# Antibody Fv design against an Exiguobacterium CsbD-like protein

Target, a CsbD-like domain-containing protein (possibly one domain of it): MKDGLNKKVDGLIDKAAGKAKEAVGKATDNQSLKREGQKDQVKGTAKEKTGQAQQNLESLKDERR

Starting Fv: VH: EVQLVESGGVLVKPGGSLKLSCAASGFTFSDYYMSWVRQTPEKRLEWVATIFDSGLVKYYTDDVKGRFTVSRDNARNNLFLQMSHLRSEDTGIYYCSRLRYSGGLGFWGRGTTLTVSS VL: DIQMTQSPTSLSVSVGETVTITCRISENIDNILAWYQQKEGKSPQLLVYAASNLEDGVPSRFSGSGSGTQYSLKINSLQSEDFGNYYCQHFNPLSLTFGGGTKVEIK

The site is mostly helical. Target Leu5, Val9, Leu12, Ile13, Ala16, Ala17, Ala20, Val24 and Leu33 form a nonpolar surface, bordered by Lys2, Asn6, Asp10, Lys21, Glu36 and the loop residue Asn30. The light chain (LC) starts out covering Leu5 to Ala16. The heavy chain (HC) covers Ala17 to Leu33 and also reaches Asp10.

Antibody residues carry HC or LC and are numbered sequentially along each chain; unprefixed residues are the target's. Each candidate is built from and compared with the reference, the best design so far. All structures and binding effects here are computed predictions, not measurements.

## HC Y101G

With HC Y101G, the Fv likely ranks above the reference as a binder. HC Tyr101 in CDR-H3 only grazes Asp10, Ile13 and Asp14, and glycine still brushes the first two. HC Tyr33 gains contact with Lys21, although HC Ser102 loses its hydrogen bonds to Asp10. The ring may be bulk the loop does better without. This candidate becomes the reference.

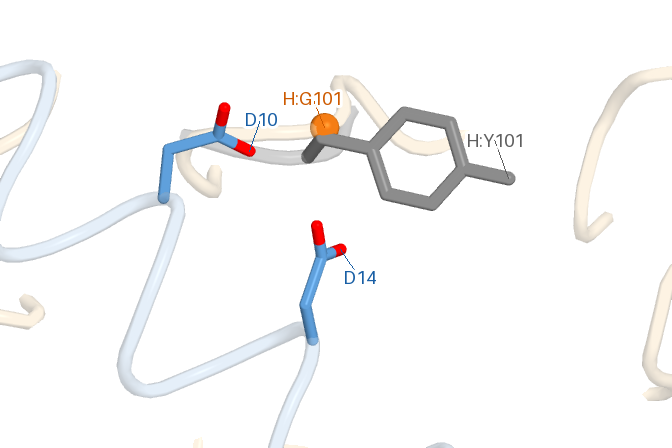
HC Y101G near Asp10 and Asp14, with the old side chain gray, the new orange and target residues blue. These views use one predicted model apiece and draw its polar contacts as dashes; the text goes by what most predictions agree on, which may be fewer bonds.

## HC Y33L/LC I32F

Against the reference, the HC Y33L/LC I32F candidate loses heavily on predicted affinity. HC Tyr33 (CDR-H1) rests on Ala17 and hydrogen-bonds to Lys21, while LC Ile32 (CDR-L1) meets Val9, Leu12 and Ile13. Leucine cannot make that bond and phenylalanine may crowd its neighbors, but without a reliable pose neither can be singled out.

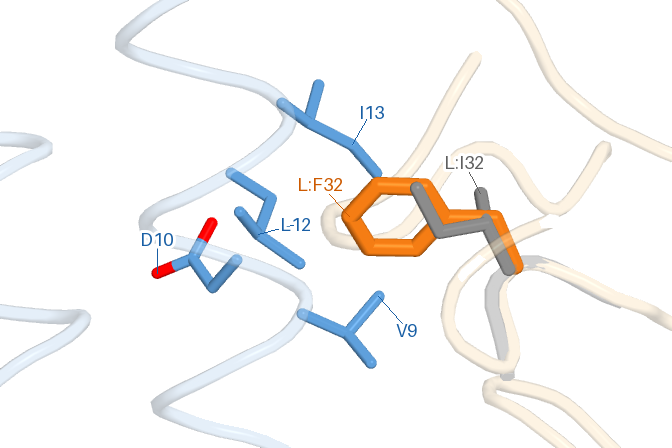
LC I32F laid onto the reference pose, with Val9, Asp10, Leu12 and Ile13.

## HC F52Y

In this binder, HC F52Y sharply reduces predicted binding. HC Phe52 in CDR-H2 lies against Ala17, Ala20 and Lys21. Adding just a hydroxyl leaves the docking uncertain, which suggests a snug, nonpolar fit.

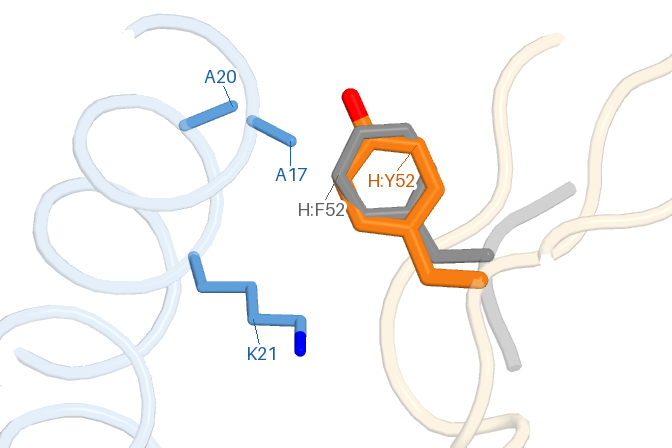
HC F52Y beside Ala17, Ala20 and Lys21.

## HC F52E

HC F52E is expected to weaken binding greatly. Glutamate could in principle pair with Lys21, but no dependable pose emerges. Trading the ring for a charge probably leaves the two alanines poorly covered.

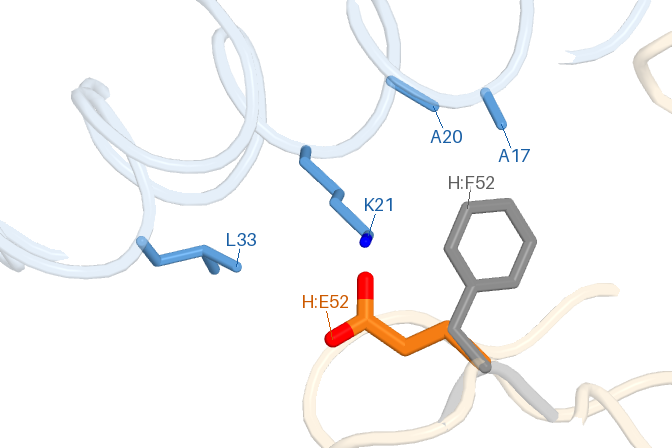
HC F52E laid onto the reference pose, with Ala17, Ala20, Lys21 and Leu33.

## LC L96S

With LC L96S, the Fv likely outranks the reference as a binder. Neither side chain touches the target consistently at this CDR-L3 position. HC Val57 gains contact with Leu33, but the contacts do not show how the substitution helps. It is carried forward.

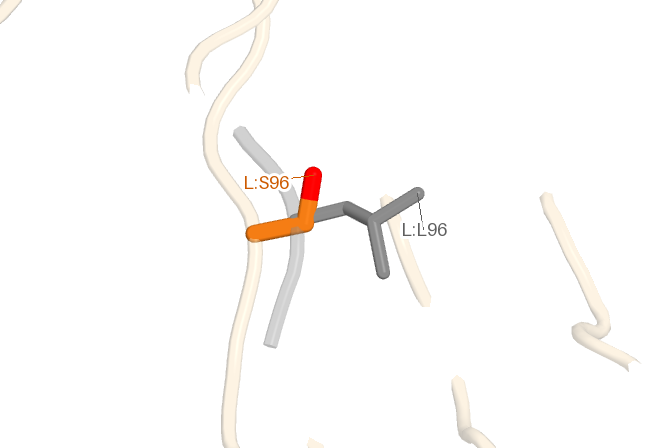
LC L96S, with no target residue close enough to draw.

## HC S102Y

Against the reference, HC S102Y loses on computed affinity. HC Ser102 in CDR-H3 hydrogen-bonds to Asn6, whereas tyrosine only leans on Asn6 and Asp10. LC Asn53 picks up a bond to Asn6, apparently without compensating. A small polar residue seems better suited to this edge.

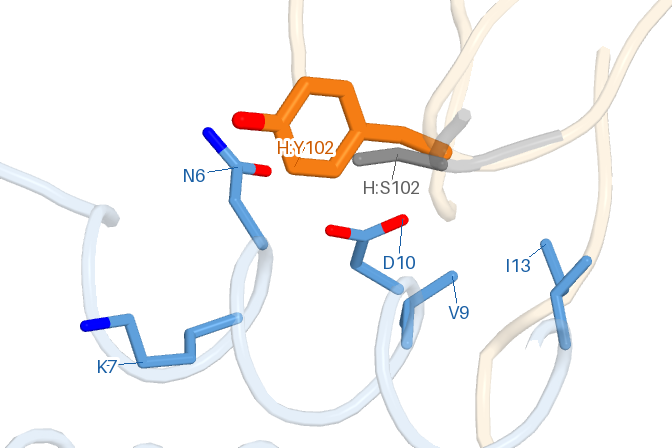
HC S102Y among Asn6, Lys7, Val9, Asp10 and Ile13.

## HC V57W/LC A50M

In this binder, HC V57W/LC A50M severely reduces modelled binding. HC Val57 (CDR-H2) fits against Lys21, Val24 and Leu33, and LC Ala50 (CDR-L2) against Val9. Both replacements are larger, so either could cause crowding, but the candidate cannot be placed with confidence.

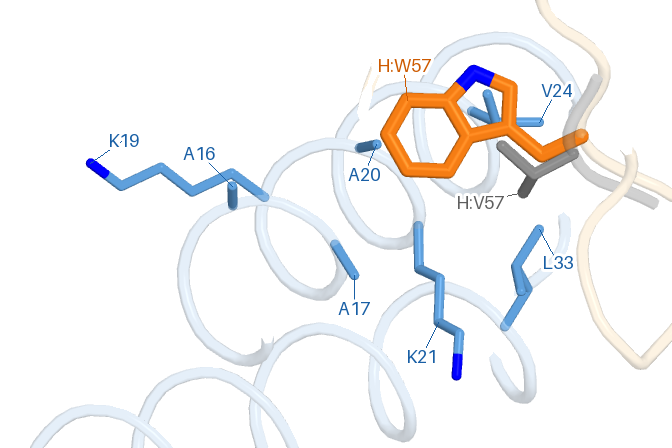
HC V57W laid onto the reference pose, near Ala20, Lys21, Val24 and Leu33.

## HC G101D

HC G101D is expected to leave binding about as it is. Where glycine skims Asp10 and Ile13, aspartate puts a negative charge near Asp10. The lack of a clear penalty suggests that this position is peripheral. Glycine stays.

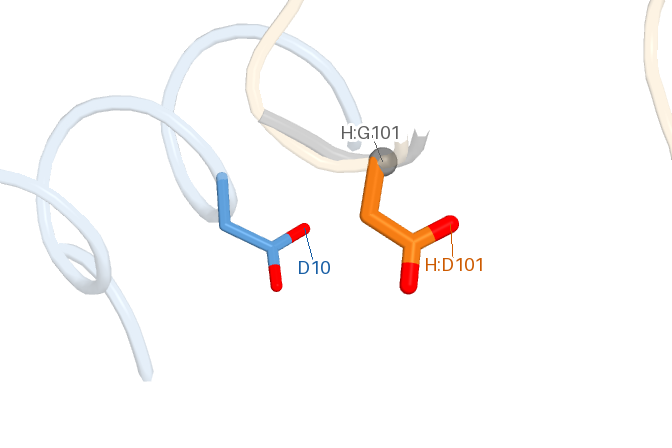
HC G101D near Asp10.

## LC N31G/F91Y

With LC N31G/F91Y, the Fv likely ranks higher than the reference as a binder. LC Gly31 (CDR-L1) gives up the asparagine's contact with Leu5 and just brushes Val9. LC Tyr91 (CDR-L3) keeps the phenylalanine's contact with Ile13. HC Ser102 gains Val9 and a backbone hydrogen bond to Asp10, and LC Asn53 settles against Asn6, while LC Pro93 leaves Ala16 and Ala17.

The Fv may sit more closely around Asn6 to Asp10, though neither substitution can be credited alone. Both are carried forward.

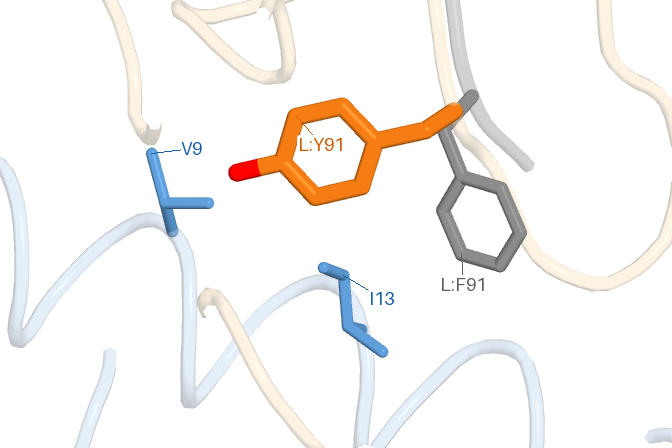
LC F91Y beside Val9 and Ile13.

## HC Y33R

Against the reference, HC Y33R loses on predicted affinity. The tyrosine covers Ala17 and hydrogen-bonds to Lys21, while arginine hardly reaches Ile13 and Ala17. LC Pro93 regains Ala16 and Ala17, but HC Ser102 loses its backbone bond to Asp10. A flexible cation is probably a poor substitute for the ring beside a lysine.

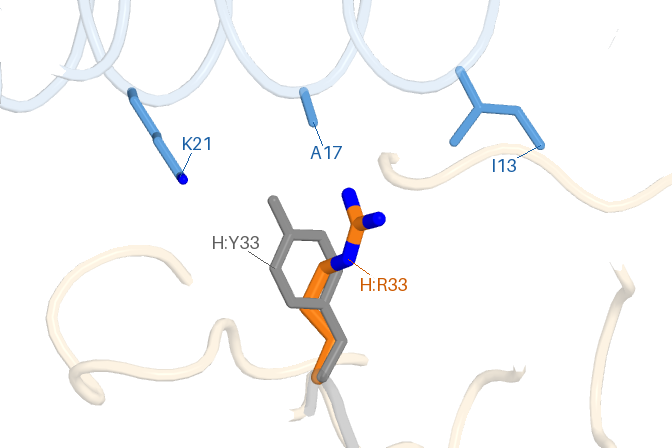
HC Y33R with Ile13, Ala17 and Lys21.

## HC D53R/S102T

In this binder, HC D53R/S102T reduces computed binding. HC Asp53 (CDR-H2) sits near Glu36, and arginine trades that like-charge pairing for another with Lys21. HC Thr102 meets Ile13 instead of bonding to Asn6 and Asp10, and HC Tyr33 loses its bond to Lys21. Either substitution could be responsible.

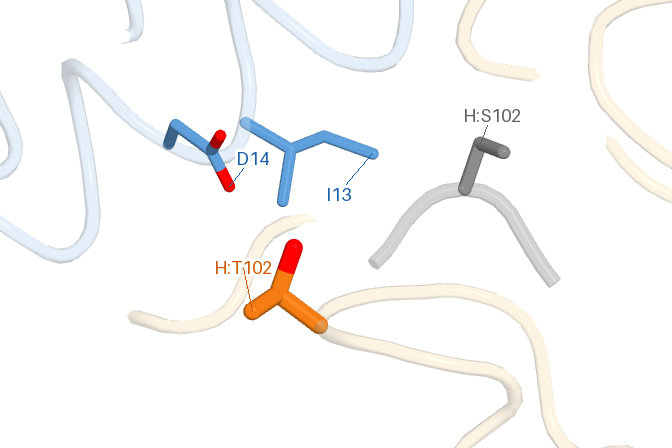
HC S102T with Ile13 and Asp14, the old binder laid onto the new pose.

## LC I32L

LC I32L is expected to weaken binding. Leucine touches Val9 and Ile13 just as isoleucine does, and LC Pro93 gains Ala17. However, HC Ser102 loses Val9 and its backbone bond to Asp10. The different branching may disturb how CDR-H3 meets the helix.

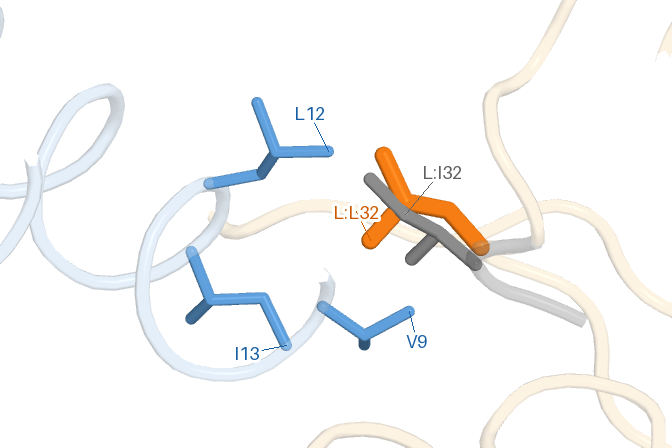
LC I32L against Val9, Leu12 and Ile13.

## LC N53G/Y91L

With LC N53G/Y91L, the Fv likely ranks below the reference as a binder. LC Asn53 (CDR-L2) lies against Asn6 and LC Tyr91 against Ile13, and neither smaller replacement keeps a steady contact. HC Ser102 also lets go of Asp10. Lost coverage is a plausible cause, but the two effects cannot be separated.

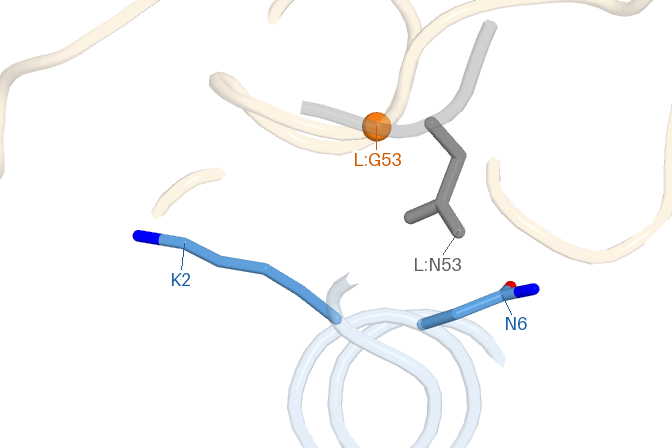
LC N53G near Lys2 and Asn6.

## HC S102D

Against the reference, HC S102D loses by a wide margin on predicted affinity. The pose shifts, taking this residue from Asn6, Val9 and Asp10 to glancing contact with Ala20, Ala23 and Val24. LC Ile32 also loses Ile13. Repulsion from Asp10 probably adds to the cost of losing the serine's hydrogen bonds.

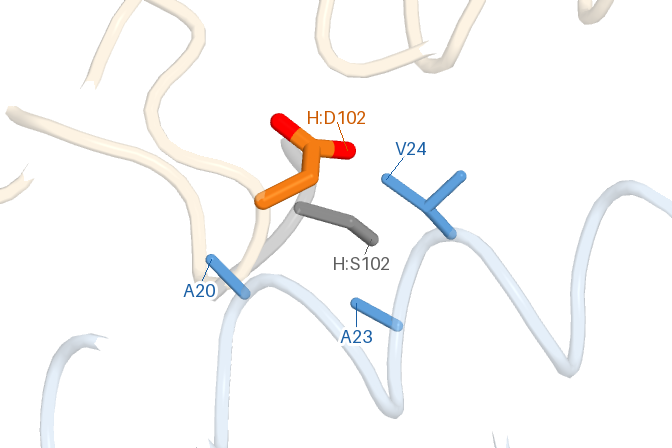
HC S102D with Ala20, Ala23 and Val24, the old binder laid onto the new pose.

## LC G31T

In this binder, LC G31T reduces modelled binding. Threonine reaches Leu5, as the original asparagine did, but LC Ile32 loses Val9 and LC Asn53 loses Asn6, which HC Ser102 now leans on. A side chain here may hold the LC off the helix.

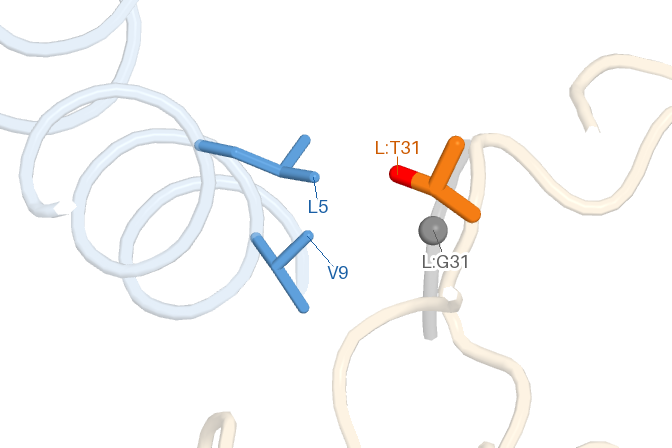
LC G31T beside Leu5 and Val9.

## LC N53Q

LC N53Q is expected to leave binding roughly unchanged. The longer amide rests on Lys2 instead of Asn6, apparently an even exchange at the edge of the site. Asparagine stays.

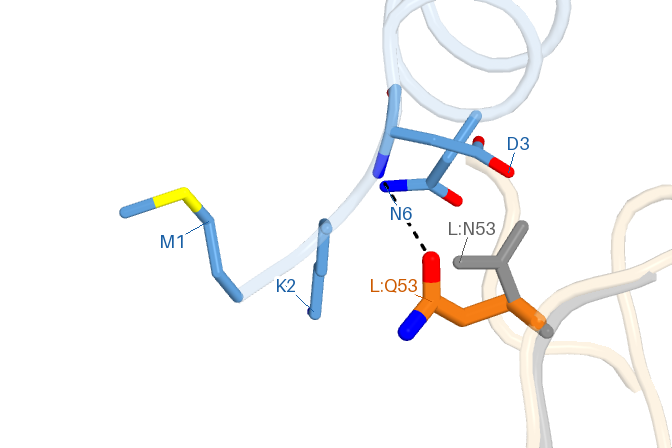
LC N53Q with Met1, Lys2, Asp3 and Asn6.

## HC F52W/G101A

With HC F52W/G101A, the Fv likely ranks far below the reference as a binder, and its pose is unreliable. Tryptophan may be too large for the space at Ala17, Ala20 and Lys21. That would fit the other HC Phe52 results, though a cost from alanine near Asp10 and Ile13 cannot be excluded.

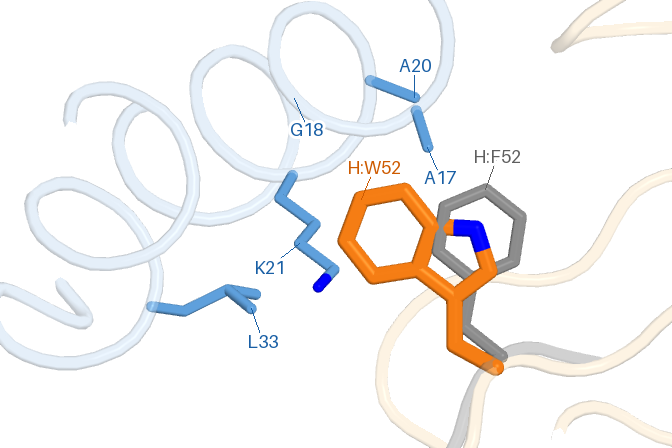
HC F52W laid onto the reference pose, near Ala17, Gly18, Ala20, Lys21 and Leu33.

## HC G101Y

Against the reference, HC G101Y loses on computed affinity. The restored tyrosine, like glycine, only skims Asp10 and Ile13, and HC Ser102 loses its backbone bond to Asp10. The earlier Y101G gain also cost that bond, so it cannot explain both results. Unproductive bulk is the more consistent inference.

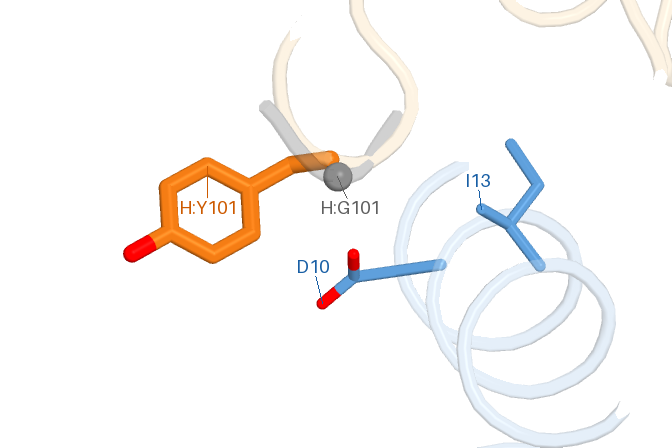
HC G101Y near Asp10 and Ile13.

## Final design

The best design combines HC Y101G with LC N31G/F91Y/L96S. It is predicted to bind far better than the starting Fv, with a confidently modelled interface.

Final Fv: VH: EVQLVESGGVLVKPGGSLKLSCAASGFTFSDYYMSWVRQTPEKRLEWVATIFDSGLVKYYTDDVKGRFTVSRDNARNNLFLQMSHLRSEDTGIYYCSRLRGSGGLGFWGRGTTLTVSS VL: DIQMTQSPTSLSVSVGETVTITCRISENIDGILAWYQQKEGKSPQLLVYAASNLEDGVPSRFSGSGSGTQYSLKINSLQSEDFGNYYCQHYNPLSSTFGGGTKVEIK

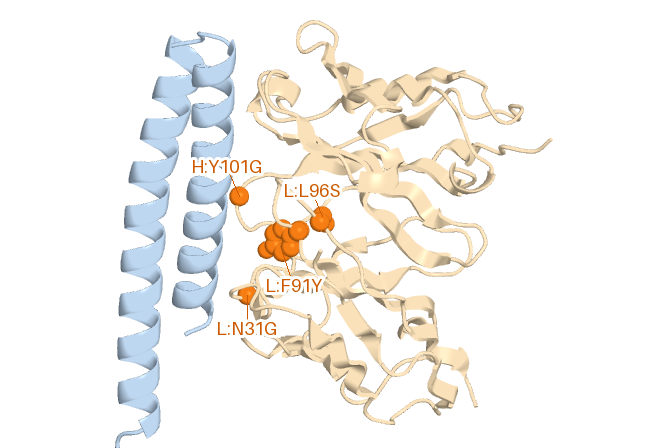
The final complex, with the target pale blue, the binder pale orange and the changed side chains as orange spheres.

## What the target wants

The predictions favor close-fitting nonpolar side chains along the helical face. HC Phe52 covers Ala17, Ala20 and Lys21, and every candidate replacing it fares much worse. HC Tyr33 adds a ring on Ala17 and a hydrogen bond to Lys21, while HC Leu56, Val57 and Tyr59 extend coverage across Ala20, Val24 and Leu33. Toward the N-terminus, the models favor LC Ile32 over leucine on Val9 and Ile13, and retain an aromatic LC Tyr91 on Ile13.

At the polar edge, they favor the small, neutral HC Ser102 bonding to Asn6 and Asp10, and accept either amide at LC 53. Glycine suits LC 31 and HC 101, although the latter tolerates aspartate. Serine is preferred to leucine at LC 96, for reasons the contacts leave open.

The predictions argue against a negative charge at HC 102, arginine at HC 33, and extra bulk where the fit is already close.